Side-chain swaps in a minibinder against a bacterial CENP-V/GFA protein

Our target was a bacterial protein containing a CENP-V/GFA domain. The site was made mostly of loops, including the C-terminal tail, with contributions from short stretches of strand and helix. Facing it was a minibinder of 69 residues.

The target sequence: MTTSPCNSAALEGGCQCRAVRFRLPAPPLLTVLCHCRSCRRAHSAPAVAWALYAQGDVEFSGEAPQVYESSPGARRSFCPRCGSRIGFEADYIPGLIDIAIGSLDEPARLPPQMHIWDEERLPWLQLADELPRHAAFPPMA

The starting binder: GQRAIIDRIRELVEEAKRDPERRRELIFEIYNLYHRLRDVMEEEPISPENEREVRRLYAEAEELVKSLQ

Predicted starting complex, target first:
Amino acid sequence: MTTSPCNSAALEGGCQCRAVRFRLPAPPLLTVLCHCRSCRRAHSAPAVAWALYAQGDVEFSGEAPQVYESSPGARRSFCPRCGSRIGFEADYIPGLIDIAIGSLDEPARLPPQMHIWDEERLPWLQLADELPRHAAFPPMA
Amino acid sequence: GQRAIIDRIRELVEEAKRDPERRRELIFEIYNLYHRLRDVMEEEPISPENEREVRRLYAEAEELVKSLQ
Repeated sequence: MTTSPCNSAALEGGCQCRAVRFRLPAPPLLTVLCHCRSCRRAHSAPAVAWALYAQGDVEFSGEAPQVYESSPGARRSFCPRCGSRIGFEADYIPGLIDIAIGSLDEPARLPPQMHIWDEERLPWLQLADELPRHAAFPPMA
Repeated sequence: GQRAIIDRIRELVEEAKRDPERRRELIFEIYNLYHRLRDVMEEEPISPENEREVRRLYAEAEELVKSLQ
């Protein structure tokens, strides 16, 4: 029996102060736990769980997220009031947006399907799951 | 450094243009190199010349992706 990453029920989330809100009426294209050093620095965390969406499948409401262009073509969005990290977009993945799973109201509903950039995982971060572990971003067949 | 990664991306983009049978595979390798380049650009400034080339290569990679759809 196979399960999809999302059962089609709409998900909602936002920042800590609730000024930035979003709705996710469609399931994500992919869910991952990313170990890369850029994500670690941006979130001050050992890894970041992401759900990848088409940009049109994310419905923002309330206050607009503020954007930081961390390098040419890469943008990280966050709440301008409380600083909560919400999203990531890049020109090399056009039309797509990653939503931080930790910003969902019910983050347990979107478990990661795999680890990416595992070659950069901190050696003291030891996880017991049986998920596929990829050194970088894997080919998607 | 940045120049080495950019040169490698350029080589792969040109190879992907020439070889439709390998295009999907090469696009994934290009994506991973862009991720690594992003990391380096966050750690050291990029020259205006290199930035212009990176943005040109982004546009060419986008066209390659469209060709798979």

The binder's second helix ran from the target's tail, around Phe137, past Trp117 and Tyr92, to a charged patch containing Arg37, Glu119 and Glu120. Its third helix lay against the target's Pro72, Tyr92 and Pro94. Every structure and outcome here came from computer prediction, with nothing measured in a lab. Each variant was made from the best design so far, which we'll call the incumbent, and was ranked against it.

We began with three swaps in the binder's second helix: phenylalanine 28 to leucine, tyrosine 34 to valine and histidine 35 to leucine. Phe28 had rested on the target's Phe137, Pro138 and Pro139, and Tyr34 on its Tyr92. His35 had touched the target's Cys36 and Trp117, with a hydrogen bond to the latter. The variant ranked far worse. It could not be placed reliably on the target, so we had no new contacts to read. Removing three rings at once may have cost too much contact surface, but no single swap could be blamed.

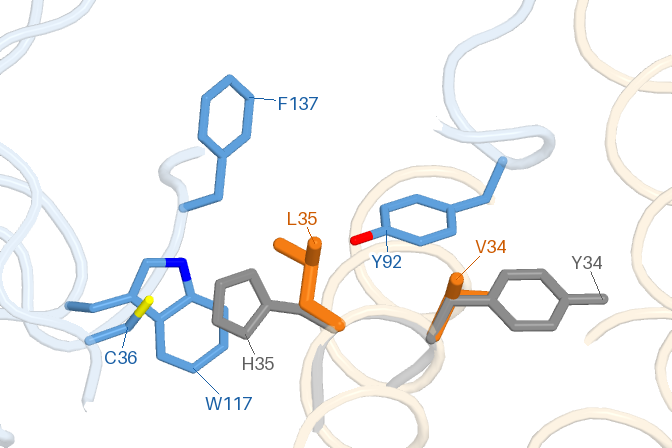
Histidine 35 to leucine and tyrosine 34 to valine, overlaid on the starting pose, with old side chains in gray, new ones in orange, and the target's Cys36, Tyr92, Trp117 and Phe137 in blue. The close-ups each come from a single predicted structure, whose polar contacts are dashed; the text follows the consensus of the predictions, so the two can differ.

Next came glutamate 51 to methionine, in the binder's third helix, where the glutamate had leaned against the target's Pro72. This ranked worse, and the starting design remained the incumbent. Again the predicted placement was too uncertain to interpret. A nonpolar side chain beside a proline looked reasonable on paper, and the contacts offered no explanation for the result.

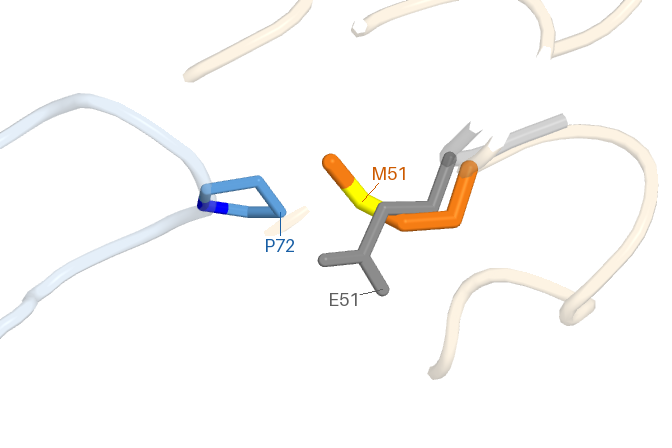
Glutamate 51 to methionine, beside the target's Pro72.

Another variant paired phenylalanine 28 to histidine with tyrosine 31 to methionine. The binder's Phe28 had lain along the target's tail, while Tyr31, a helical turn away, had touched the target's Tyr92. The pair ranked far better and became the incumbent.

His28 kept the tail contacts, reached the target's Met140, and hydrogen-bonded to the backbone of Phe137 and Pro138. Met31 now lay against that same Phe137. The binder's Arg24 and Ile27 also met Met140, and Arg24 bonded to the backbone of the target's Ala141. The likely gain was a fuller hold on the tail, whose backbone offered polar groups that a phenylalanine ring could not satisfy. Still, the two swaps arrived together and had to share the credit.

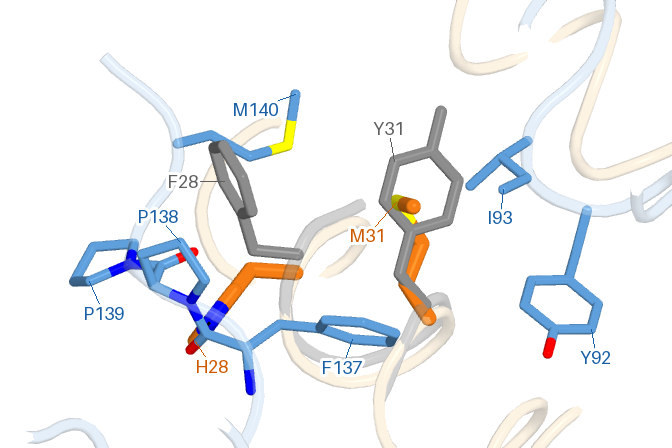
Phenylalanine 28 to histidine and tyrosine 31 to methionine, with the target's Tyr92, Ile93 and Phe137 through Met140.

On that background came aspartate 39 to glutamate. The aspartate, in the binder's second helix, had formed a salt bridge with the target's Arg37 while sitting near the like charge of its Glu120. The variant ranked better, and the swap was carried forward. Glu39 had the same partners, but its neighbours shifted. The binder's Arg38 gained a hydrogen bond to the target's Ser38 and contact with Tyr92, the binder's Glu43 settled against Arg37, and its Glu42 lost a hydrogen bond to the target's Ser70. Perhaps the extra methylene let the salt bridge form with less strain.

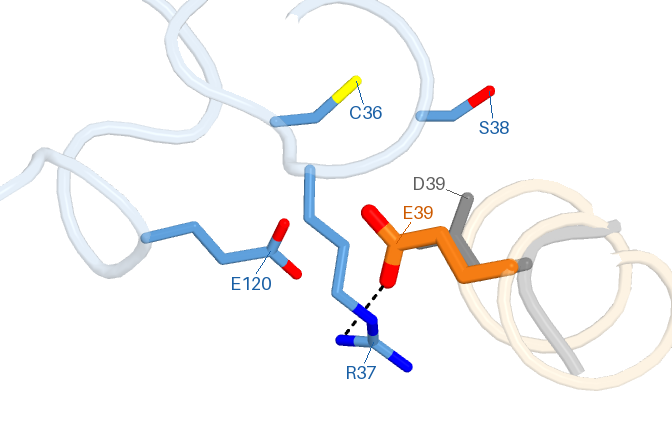
Aspartate 39 to glutamate, with the target's Cys36, Arg37, Ser38 and Glu120.

The following variant combined histidine 28 to methionine, arginine 36 to glutamate and methionine 41 to phenylalanine. His28 had been bonded to the tail's backbone. Arg36 had lain against the target's Trp117 and paired with its Glu119, and Met41 had touched the target's Ser71 and Pro72. Together they ranked worse. Met28 reached only Pro139 and Met140 of the tail and made no hydrogen bonds. Glu36 kept Trp117 but lost the salt bridge, while Phe41 kept the methionine's partners. Either loss of polar pairing could have accounted for the drop.

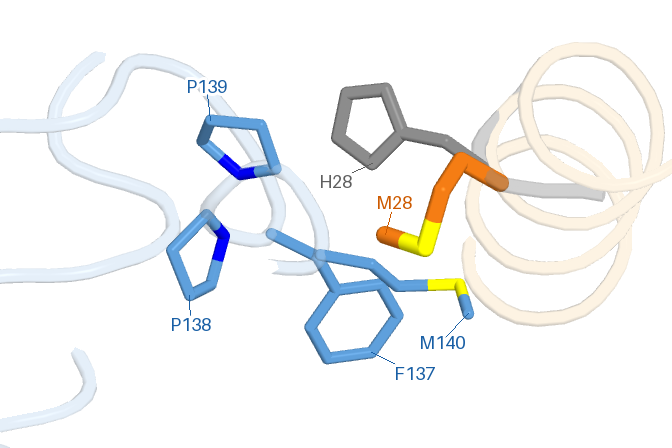
Histidine 28 to methionine, against the target's Phe137, Pro138, Pro139 and Met140.

Then we had arginine 24 to isoleucine. This binder arginine had reached the very end of the target, touching Met140 and hydrogen-bonding to the backbone of Ala141. The ranking was essentially unchanged, so the incumbent stayed. Ile24 still touched Met140 without the hydrogen bond, and the binder's Glu42 regained its bond to the target's Ser70. The bond to Ala141 apparently mattered little, as might be expected at a chain end, which is often mobile.

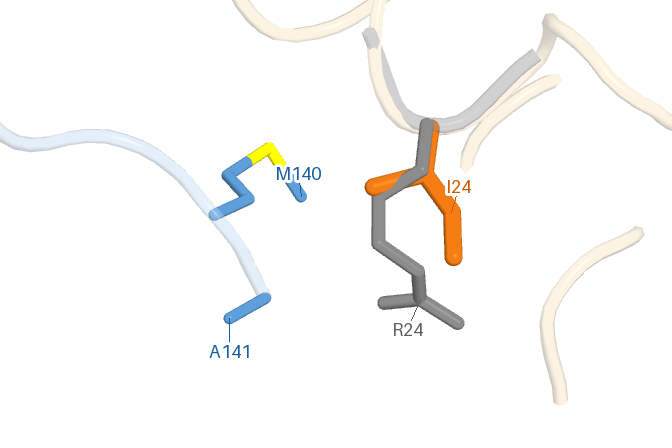
Arginine 24 to isoleucine, near the target's Met140 and Ala141.

The next swap was tyrosine 34 to glycine, midway along the binder's second helix, where the ring had pressed against the target's Tyr92. It ranked better and took over as the incumbent. Gly34 hardly grazed Tyr92, but the binder's His35 now touched that ring and hydrogen-bonded to the target's Trp117, and Glu42 bonded to the target's Ser70. Some contacts disappeared, including a hydrogen bond from the binder's Tyr58 to the backbone of the target's Pro72. Glycine usually destabilizes a helix, so something presumably paid for it. One reading was that the tyrosine had crowded Tyr92, and its removal let the helix sit more comfortably.

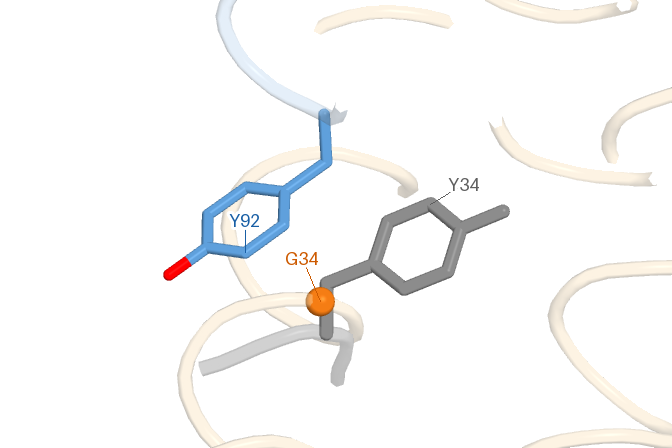
Tyrosine 34 to glycine, opposite the target's Tyr92.

At the charged patch, arginine 36 to tyrosine came together with glutamate 39 to valine. The binder's Arg36 had touched the target's Trp117 and formed a salt bridge with Glu119, and its Glu39 had formed one with the target's Arg37. This variant ranked far worse, and the prediction gave no trustworthy arrangement of the two proteins. Neither replacement carried a charge, so lost salt bridges were a plausible cause, although valine's poor fit to helices may also have contributed.

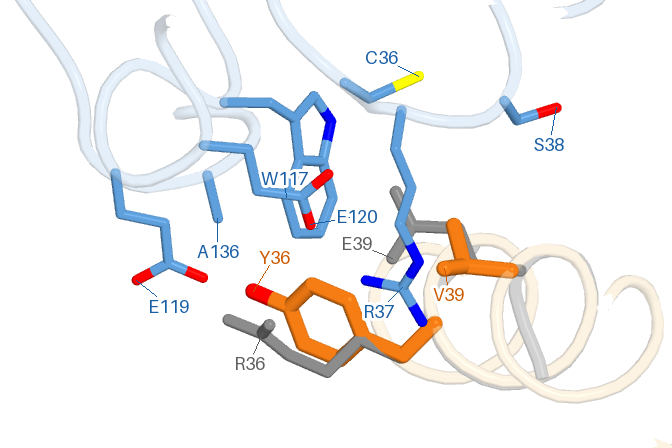
Glutamate 39 to valine and arginine 36 to tyrosine, overlaid on the incumbent's pose near the target's Arg37, Trp117, Glu119 and Glu120.

Glutamate 39 to arginine was then tried with isoleucine 46 to leucine. Glu39 had been paired with the target's positive Arg37, close to its negative Glu120. Ile46, in the loop after the binder's second helix, had rested on the target's Pro72. The result ranked far worse. Arg39 did form a salt bridge with Glu120, but it also brought positive charge next to Arg37. Leu46 scarcely reached Pro72, and the binder's Met31 lost contact with the target's Phe137. This suggested that Arg37 was the more important charge to complement, though the loop swap could have shared the blame.

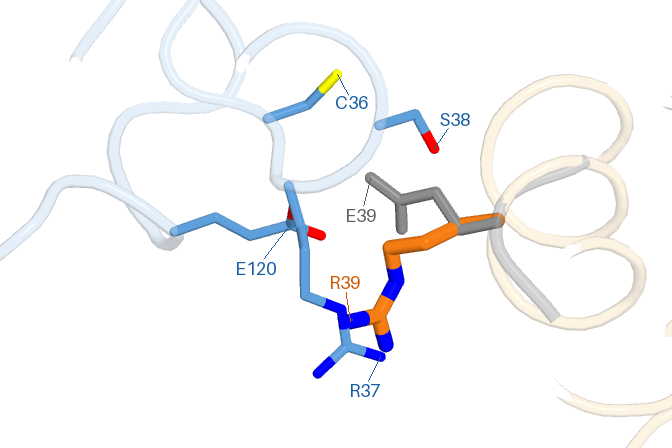
Glutamate 39 to arginine, among the target's Cys36, Arg37, Ser38 and Glu120.

The next variant spanned two binder helices, with arginine 38 to methionine, alanine 61 to histidine and glutamate 62 to leucine. Arg38 had hydrogen-bonded to the target's Ser38 and Tyr92 and touched Ala74 and Phe88, near the like charge of the target's Arg76. Ala61 had made no consistent contact, and Glu62 had touched the target's Pro94. The variant ranked better, and all three swaps were kept.

Met38 nestled against Ala74, Phe88 and Tyr92 with no charge to repel Arg76. His61 reached Tyr92 and Pro94 and hydrogen-bonded to the backbone of Tyr92, while Leu62 stayed on Pro94. The binder's His35 moved its hydrogen bond from the target's Trp117 to Tyr92. Relief of repulsion and a closer wrap around Tyr92 were both plausible reasons, and this variant could not separate them.

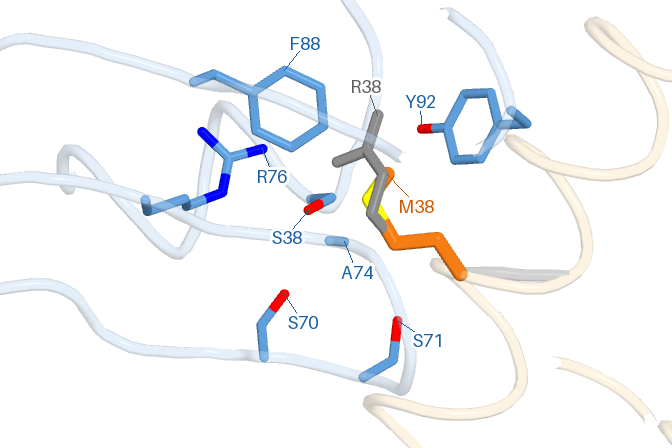
Arginine 38 to methionine, with the target's Ser38, Ala74, Arg76, Phe88 and Tyr92.

After that came arginine 24 to tryptophan, glycine 34 to tyrosine and methionine 38 to tyrosine. Arg24 had touched the target's Met140, Gly34 had just brushed its Tyr92, and Met38 had lain against its Ala74, Phe88 and Tyr92. Against the incumbent, this ranked far worse. Trp24 covered Met140 and Ala141, and Tyr34 met Tyr92. Tyr38 gained the target's Ser71 but lost Phe88, and the binder's His35 lost both its packing and its hydrogen bond with Tyr92. Two large rings a turn apart may have overfilled this space.

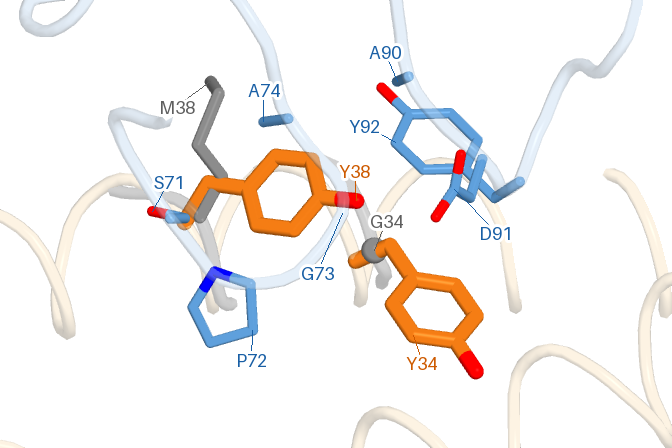
Methionine 38 to tyrosine and glycine 34 to tyrosine, with the target's Ser71 through Ala74 and Ala90 through Tyr92.

Glycine 34 to tyrosine was also tried alone, replacing the binder residue that made only glancing contact with the target's Tyr92. By itself it ranked worse. The ring lay against Tyr92 again, the binder's Tyr58 recovered its bond to the backbone of the target's Pro72, and Asn32 gained the target's Trp117 and Ala136, while Met31 lost the target's Ile93. Added contacts evidently did not guarantee a better rank. Glycine had now outranked tyrosine on two backgrounds, and the milder drop here implied that the previous variant's other swaps had added to its loss.

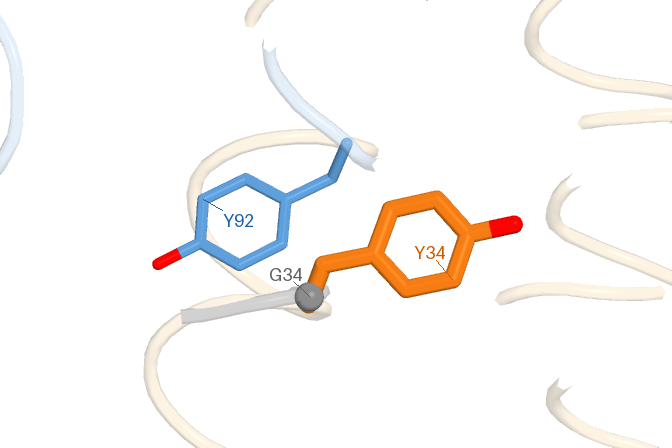
Glycine 34 to tyrosine, beside the target's Tyr92.

We moved on to methionine 38 to leucine, glutamate 39 to tryptophan and histidine 61 to tryptophan. Met38 had contacted the target's Ala74, Phe88 and Tyr92, and Glu39 had paired with its Arg37. His61 had bonded to the backbone of Tyr92 and touched the target's Pro94. This combination ranked far worse. Leu38 kept the same partners. Trp39 spread over the target's Cys36, Arg37, Trp117 and Glu120 without a salt bridge, and Trp61 touched Tyr92 but lost the hydrogen bond and Pro94. Bulk probably could not replace those polar interactions.

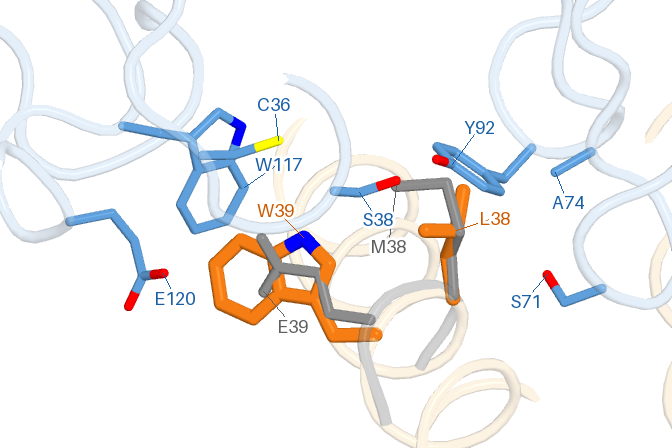
Methionine 38 to leucine and glutamate 39 to tryptophan, with the target's Cys36, Ala74, Tyr92, Trp117 and Glu120.

Another set joined methionine 31 to arginine, glutamate 43 to threonine and isoleucine 46 to proline. Met31 had touched the target's Ile93 and Phe137, Glu43 had formed a salt bridge with its Arg37, and Ile46 had sat on its Pro72. The variant ranked about level with the incumbent and was not kept. Arg31 held the same partners and added the target's Met140, Pro46 stayed on Pro72, and Thr43 made no lasting contact. Arginine's long stem may have stood in for methionine. The salt bridge from Glu43 looked dispensable, unless gains and losses had cancelled.

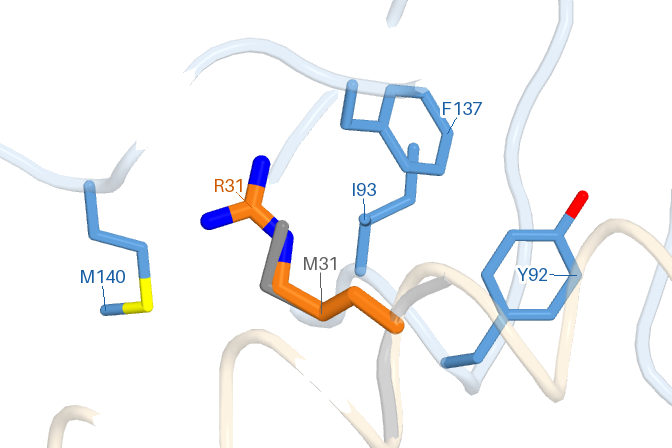
Methionine 31 to arginine, with the target's Tyr92, Ile93, Phe137 and Met140.

Methionine 31 to valine followed, together with tyrosine 58 to lysine. Met31 had spanned the target's Ile93 and Phe137, and Tyr58, on the binder's third helix, had covered the target's Asp91 and Tyr92. The pair ranked worse. Val31 touched only Tyr92, and Lys58 only Asp91. The binder's Arg24 and Ile27 lost the target's Met140, and His28 lost its bond to the backbone of Pro138. Valine may have been too short to help hold the tail, though losing the ring at position 58 could also have mattered.

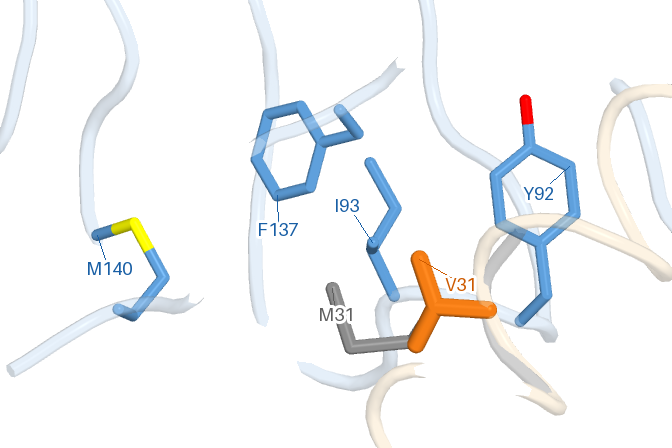
Methionine 31 to valine, with the target's Tyr92, Ile93, Phe137 and Met140.

Then came histidine 28 to tyrosine. In the incumbent, this histidine touched the target's Pro138, Pro139 and Met140 and hydrogen-bonded to the backbone of Pro138. The two designs ranked about the same, and histidine stayed. Tyr28 lay along Phe137 through Met140 and bonded to the backbone of Phe137 instead. The tail seemed to accept either ring, perhaps because both could pack and offer a hydrogen bond.

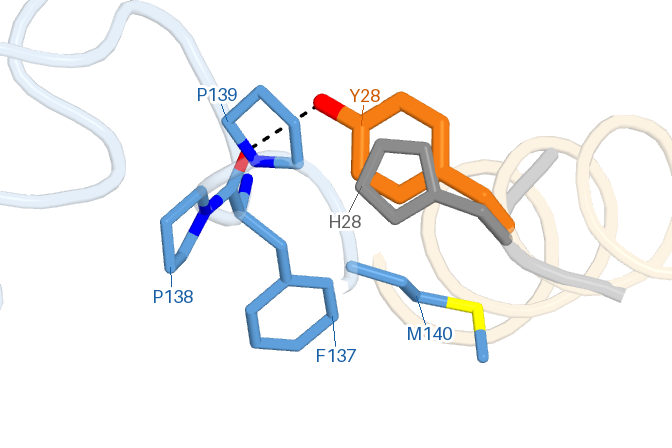
Histidine 28 to tyrosine, along the target's Phe137, Pro138, Pro139 and Met140.

The best design overall was therefore the one carrying phenylalanine 28 to histidine, tyrosine 31 to methionine, tyrosine 34 to glycine, arginine 38 to methionine, aspartate 39 to glutamate, alanine 61 to histidine and glutamate 62 to leucine. It ranked far better than the start, and its interface was predicted with confidence.

Its sequence: GQRAIIDRIRELVEEAKRDPERRRELIHEIMNLGHRLMEVMEEEPISPENEREVRRLYAEHLELVKSLQ

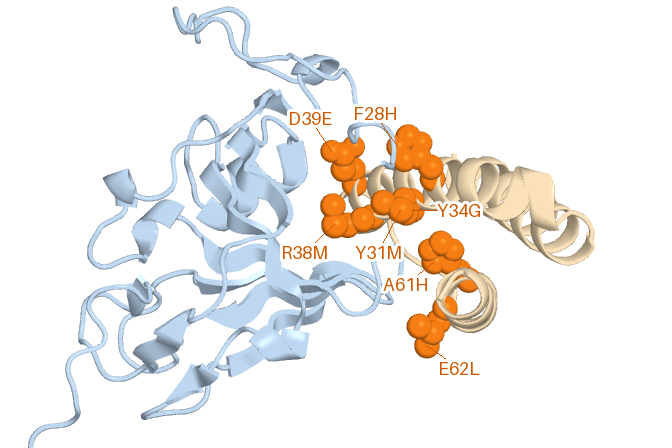
The whole final complex, with the target in pale blue, the binder in pale orange, and side chains that differ from the start as orange spheres.

So what did this target want from a binder? Along the target's tail, the predictions favored a hydrogen-bonding ring, histidine or tyrosine, at binder position 28, together with a long, flexible side chain at 31. Around the target's Tyr92, they favored glycine over tyrosine at binder position 34 and, as a group, methionine at 38, histidine at 61 and leucine at 62, with the binder's His35 and Tyr58 left in place. At the charged patch, they favored glutamate at 39 facing the target's Arg37 and arginine at 36 facing its Glu119.

Binder positions 24 and 43 appeared more forgiving, while methionine at 51 was disfavored for no evident reason. Every variant that removed or reversed the charge at 36 or 39 ranked worse or far worse, although each carried other swaps too. On balance, the predictions favored keeping those charges matched, staying in touch with the tail's backbone, and avoiding bulky rings at binder positions 34 and 38, where the target's Tyr92 seemed to need room.